Reading the interface of a minibinder against a Phascolarctobacterium sensory transduction regulator

The target is a bacterial sensory transduction regulator from Phascolarctobacterium, possibly just one domain of it: MMNKKAEVYQKFLEENKINWSDVFEVPKADEVPEESFMHPVVFRSAIGIQGQNLPTMLVIDDSIYVMLQVRVGAGLVKEANKAAVLEHLNALNENYKVFKYYADEAGNIIIESCIPSTDDQFVPQMIHAVIDVIVDHLNSEYPKLMKAVWAE

The starting binder is an 86-residue helical miniprotein: GDDDDDKDEGLLEYYALIARMRIPEPVGDDEARRSQLRNALDRFRQGLAFVKKHADDLDDEEEAEKLIERIEKKIERVEALLEALD

In silico complex, binder last:
Amino acid sequence: MMNKKAEVYQKFLEENKINWSDVFEVPKADEVPEESFMHPVVFRSAIGIQGQNLPTMLVIDDSIYVMLQVRVGAGLVKEANKAAVLEHLNALNENYKVFKYYADEAGNIIIESCIPSTDDQFVPQMIHAVIDVIVDHLNSEYPKLMKAVWAE
Amino acid sequence: GDDDDDKDEGLLEYYALIARMRIPEPVGDDEARRSQLRNALDRFRQGLAFVKKHADDLDDEEEAEKLIERIEKKIERVEALLEALD
Repeated sequence: MMNKKAEVYQKFLEENKINWSDVFEVPKADEVPEESFMHPVVFRSAIGIQGQNLPTMLVIDDSIYVMLQVRVGAGLVKEANKAAVLEHLNALNENYKVFKYYADEAGNIIIESCIPSTDDQFVPQMIHAVIDVIVDHLNSEYPKLMKAVWAE
Repeated sequence: GDDDDDKDEGLLEYYALIARMRIPEPVGDDEARRSQLRNALDRFRQGLAFVKKHADDLDDEEEAEKLIERIEKKIERVEALLEALD
């Protein structure tokens, strides 16, 4: 059963002719009691930045947290560049309000945003306002970040 | 097919996100706090089961082990917090 926010969001997408490449409901594992299951719905697509397609994932569930993730680059952080790249990401995090960067265990560079929203206060347009901020940021800062990744 | 492979990849990405979530600081009386911790525990257990089942789909065996270890540590911490409430 799709959660209430995801149902509202799908109607918003339909009305505004916005398409995600893939949409699926996360199945409940047998170990999880029905009353504890959050009914997550995952929306996947990509944003085009500087000739690259950056995978983008939006998760809406019964919690008050809508989660947005953009994979900025796969396997980019290595031992040789880790200190410089992490310092660069920290400086970017200092300057931007609505998202954060991190590097994961595989060396991927990730942007995430958490958009708090109860069912009664859910505003689908806020998701796209945050996406627009991330797109503007990446169009401005992606080349600089890549220079730090590939430092001579 | 192509669509099925994309869904498994998407589920792995989703559970990698879940694995990084911090353990919530529960609020309210003991029953409310227990409920919040139980919900977190169930999500971590669901993620652990999925990641262990699909570990071969990860690009890096070390990455898979690190993800599993991260989730297991969070489960242990939540279990300890629940026990402390009892």

The site is a stretch of target strands with neighboring loops. Binder helix 1 lies across the target's F24, V26, V42, M57, V59 and M67, with R44 and Y102 alongside. Helix 2 meets the target's P27 to S36 segment, and helix 3 reaches its E105. All structures and binding effects here are computed, and would take experiments to confirm. Each design mutates the parent sequence, meaning the best binder so far.

With Y15→I, in helix 1, predicted binding is stronger. The tyrosine only grazes the target's V26 and P27, and the isoleucine has no steady target contact. Elsewhere, binder R43 gains packing on target M38, and binder Q46 on target K28 and F37, while helix 3 loosens from target E105 and binder L11 leaves target V26. The benefit looks indirect, perhaps because a smaller side chain lets helix 2 settle closer. Y15→I joins the parent sequence.

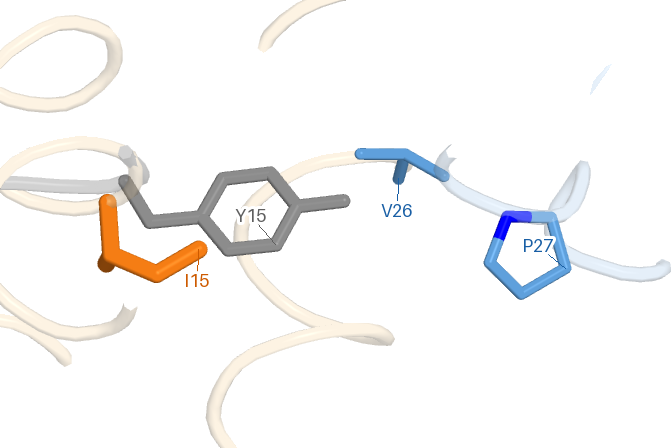
Y15→I near the target's V26 and P27, with the old side chain gray, the new one orange and target residues blue. Each close-up shows one of several predicted models, with close polar atoms joined by dashes; the description keeps to bonds found in a majority of the models.

D42→E, in helix 2, is predicted to bind far worse. The aspartate hydrogen bonds to the target's S36 and rests against P33 and S36. The glutamate design has no reliable pose, so its contacts can't be read. Since the charge is unchanged, the extra methylene may overshoot a spot suited to a short side chain. The parent keeps D42.

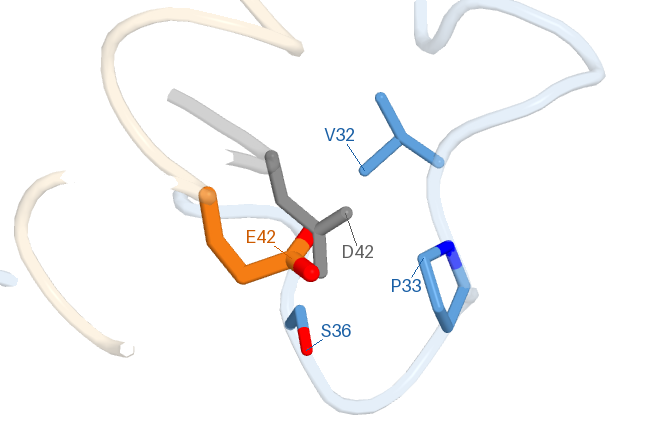
D42→E beside the target's V32, P33 and S36.

R20→S, in helix 1, is predicted to diminish binding. Arginine packs against and hydrogen bonds to the target's Y102 and forms a salt bridge with E112, despite the like charge of K100 nearby. With serine the pose shifts, giving hydrogen bonds to target R71 and D104 and a backbone hydrogen bond with Y102. Binder Y14 also leaves target P40. The new bonds apparently don't replace arginine's reach and charge, and R20 stays.

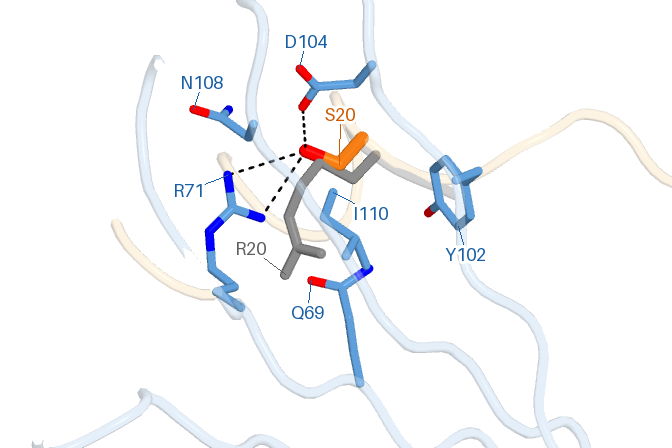
R20→S among the target's Q69, R71, Y102, D104, N108 and I110, with the old binder overlaid on the new pose.

Predicted affinity is about the same for R70→H, in helix 3. In this parent the arginine only brushes the target's E105, whereas histidine hydrogen bonds to it. Binder E13 gains packing on target R71, and binder Y14 loses target P40. An added hydrogen bond evidently need not bring a net gain, and the parent is unchanged.

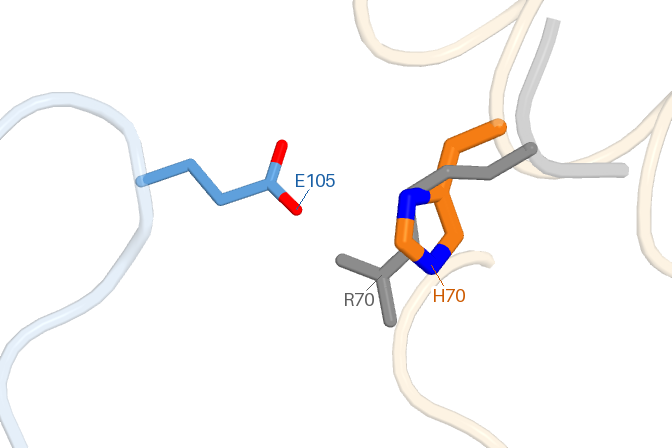
R70→H next to the target's E105.

K7→R + L11→M, both in helix 1, is predicted to boost binding. The lysine makes only glancing contact with the target's R44, while arginine forms a salt bridge with D22 and packs on F24. Methionine keeps leucine's contact with target F24 and extends to V26. Charge pairing and wider nonpolar coverage are both plausible contributors, but this design can't separate them. Both mutations are carried forward.

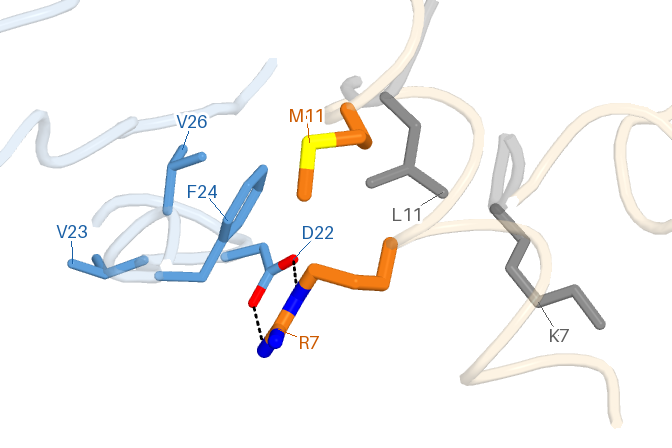
K7→R + L11→M by the target's D22, V23, F24 and V26, with the old binder overlaid on the new pose.

For Q46→E, in helix 2, predicted affinity is lower. Glutamine hydrogen bonds to the target's backbone at P27 and A29 and packs on F37. Glutamate lies against A29, V32 and F37 but makes neither bond. An amide can donate hydrogen bonds and a carboxylate cannot, so the likely cost is a poorly satisfied charge against this loop. Q46 is retained.

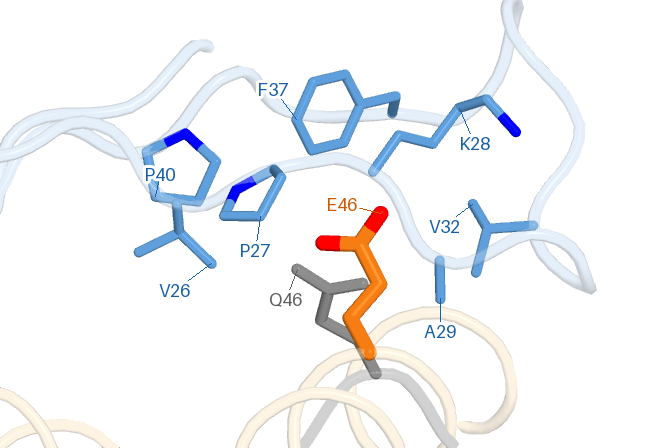
Q46→E with the target's V26, P27, K28, A29, V32, F37 and P40.

Predicted binding is much weaker with G10→A + Q46→L, and the design has no trustworthy pose. In the parent, G10 of helix 1 lightly touches the target's F24, R44 and M57, so an added methyl group might crowd them. Leucine, meanwhile, cannot make glutamine's hydrogen bonds to the target loop. Either mutation or both could be responsible, and neither is kept.

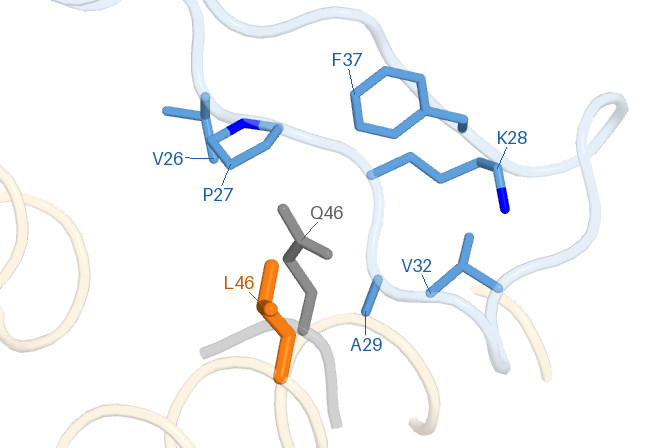
Q46→L with the target's V26, P27, K28, A29, V32 and F37.

M11→T is predicted to bind worse. Methionine covers the target's F24 and V26, whereas threonine barely reaches F24 and R44. Binder E9 and E13 also lose their salt bridges with target R44, and binder R43 its bridge with target D61. A small polar side chain is probably a poor partner for the phenyl ring of F24. The parent stays as it is.

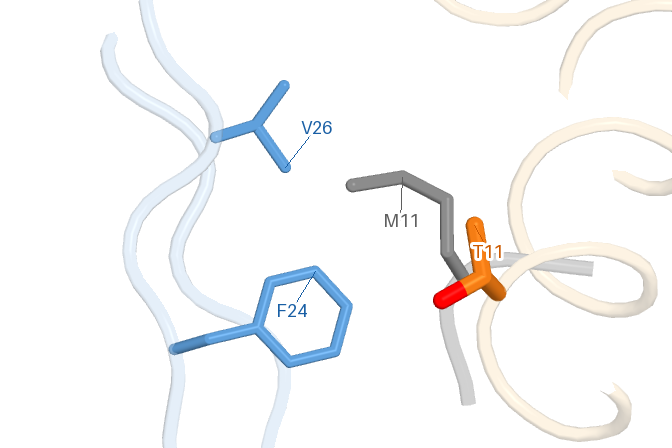
M11→T facing the target's F24 and V26.

With M11→I, predicted affinity is higher. Isoleucine packs on the target's F24 and gives up methionine's contact with V26, while binder F50 gains target F24 and binder Q46 regains target K28. Threonine branches at the same carbon, so branching alone isn't the explanation. More likely, a compact, fully nonpolar side chain covers F24 and leaves room for F50. This becomes the parent sequence.

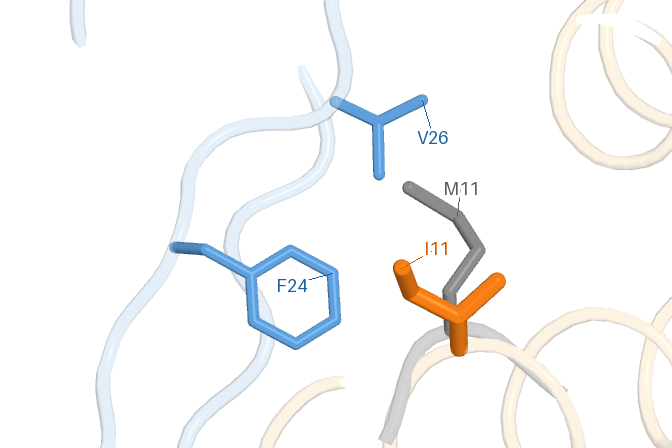
M11→I facing the target's F24 and V26.

A49→N, in helix 2, leaves predicted binding essentially unchanged. Alanine skims the target's A29 and E31, asparagine packs on A29, and binder R45 picks up target E31. A little more contact at this loop edge seems to be worth little, so A49 remains.

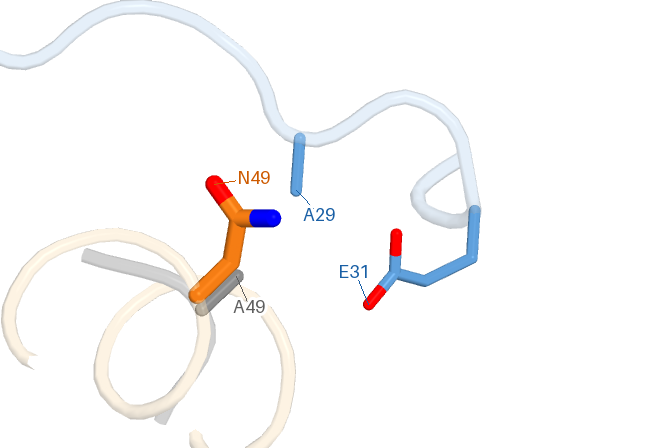
A49→N near the target's A29 and E31.

S35→H, also in helix 2, is predicted to bind about as well as the parent. Neither side chain has a steady target contact, which fits the outcome. Binder D42 regains target P33 while binder R43 loses its salt bridge with target D61. The mutation is not adopted.

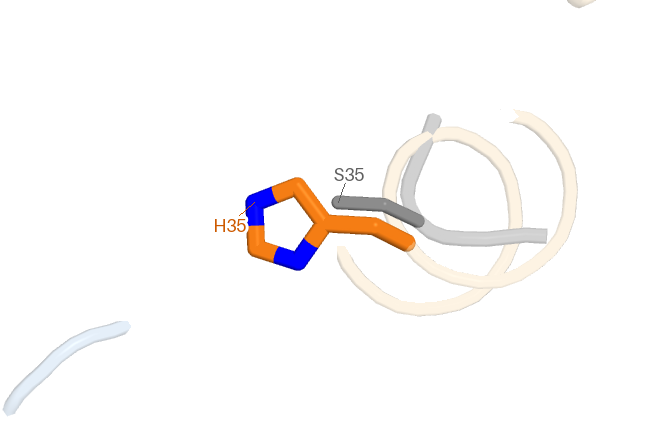
S35→H, with no target residue close enough to be drawn.

Predicted affinity hardly moves with D3→L, at the start of helix 1. Aspartate has no lasting contact with the target, and leucine only grazes its S21. A hydrophobic side chain presumably gains little with nothing to bury against, and D3 stays.

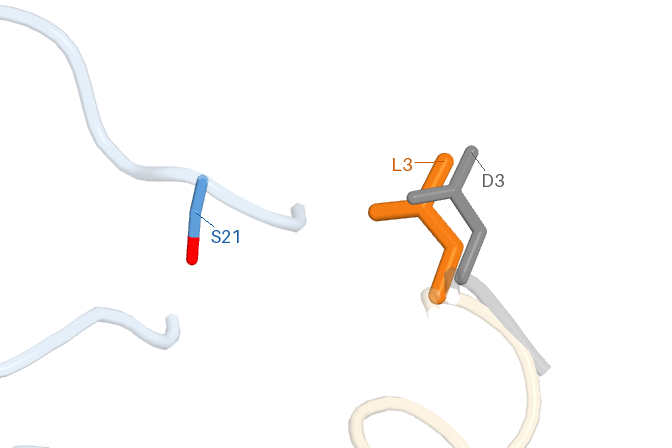
D3→L near the target's S21.

L17→F, in helix 1, is predicted to diminish binding sharply. Leucine packs on the target's V59 and M67, and phenylalanine touches those plus M57 and Q69. However, binder E13 loses its packing on target M57 and R71, and binder R43 comes off target M38. The ring may be too bulky here, adding contacts of its own while disturbing the fit of other residues. The parent keeps L17.

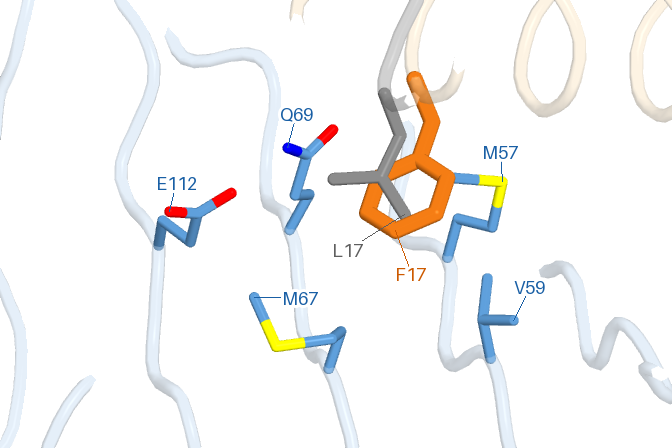
L17→F among the target's M57, V59, M67, Q69 and E112.

For E13→D, in helix 1, predicted binding is much the same. Both acids form salt bridges with the target's R44 and R71 and pack on M57 and R71, though aspartate no longer packs on R44. Charge seems to matter more than length here, in contrast to binder position 42. E13 remains in the parent.

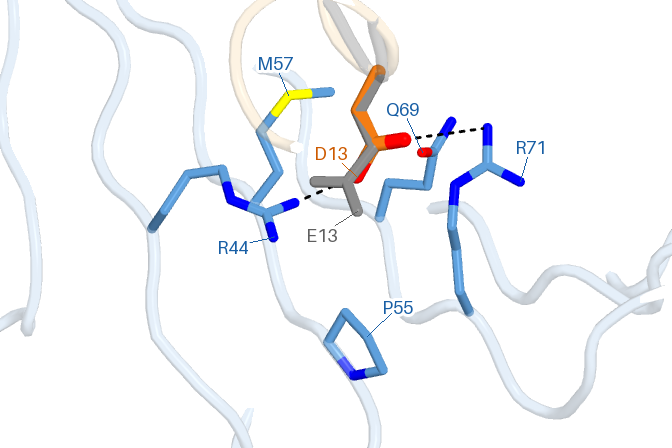
E13→D with the target's R44, P55, M57, Q69 and R71.

D6→A + N39→I makes no real difference to predicted affinity. In helix 1, aspartate brushes the target's D22 and R44, and alanine only R44. In helix 2, neither residue at position 39 touches the target steadily. Both positions look peripheral, and the pair is not carried forward.

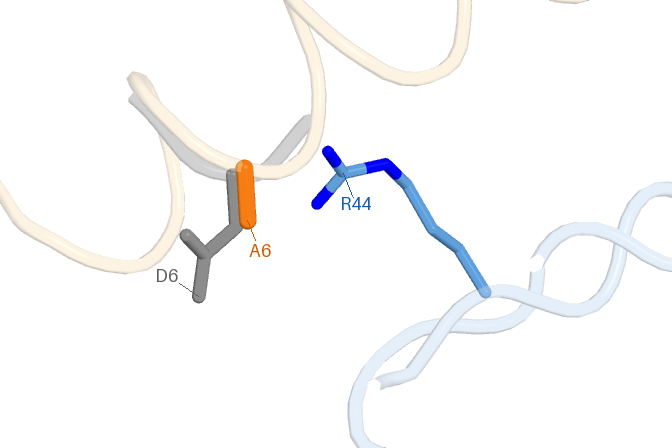
D6→A near the target's R44.

E9→Q, in helix 1, is predicted to neither boost nor diminish binding. Glutamate and glutamine both pack on the target's R44, although binder R43 loses its salt bridge with target D61. The charge at position 9 appears dispensable, perhaps because binder E13 already pairs with R44. The parent is unchanged.

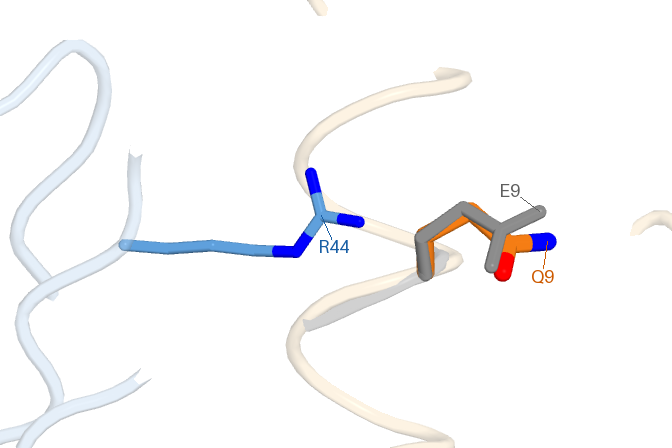
E9→Q beside the target's R44.

The best design overall is K7→R + L11→I + Y15→I relative to the start. It has a confidently modelled interface and is predicted to bind far better than the starting binder: GDDDDDRDEGILEYIALIARMRIPEPVGDDEARRSQLRNALDRFRQGLAFVKKHADDLDDEEEAEKLIERIEKKIERVEALLEALD

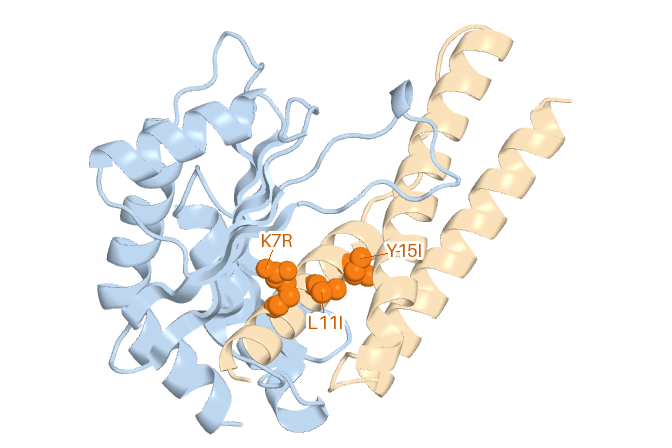
The whole final complex, with the target pale blue, the binder pale orange and side chains that differ from the start as orange spheres.

For this target, the predictions favor a well-fitted nonpolar face on helix 1. That means isoleucine at binder position 11 against target F24, rather than methionine or polar threonine, and leucine at 17 against target V59 and M67, rather than phenylalanine. At binder position 15, isoleucine is preferred to tyrosine despite making no steady contact. Binder Y14 covers the target's V26, P40, V42 and V59, and binder F50 covers its F24, V26 and P27, though neither is tested by mutation.

Around that face, the predictions favor an acid of either length at binder position 13 for target R44 and R71, and arginine at 20 against target Y102. Arginine at 7 pairs with target D22, though its benefit is never isolated. On helix 2 they favor the short D42 for target S36 and the amide of Q46 for the target backbone at P27 and A29. Binder positions 3, 6, 9, 35, 39, 49 and 70 tolerate the substitutions tried. The changes to avoid, going by these predictions, are lengthening D42, trading Q46 for an acid, cutting R20 down to serine, putting a small polar residue at 11 or a bulky ring at 17, and combining G10→A with Q46→L.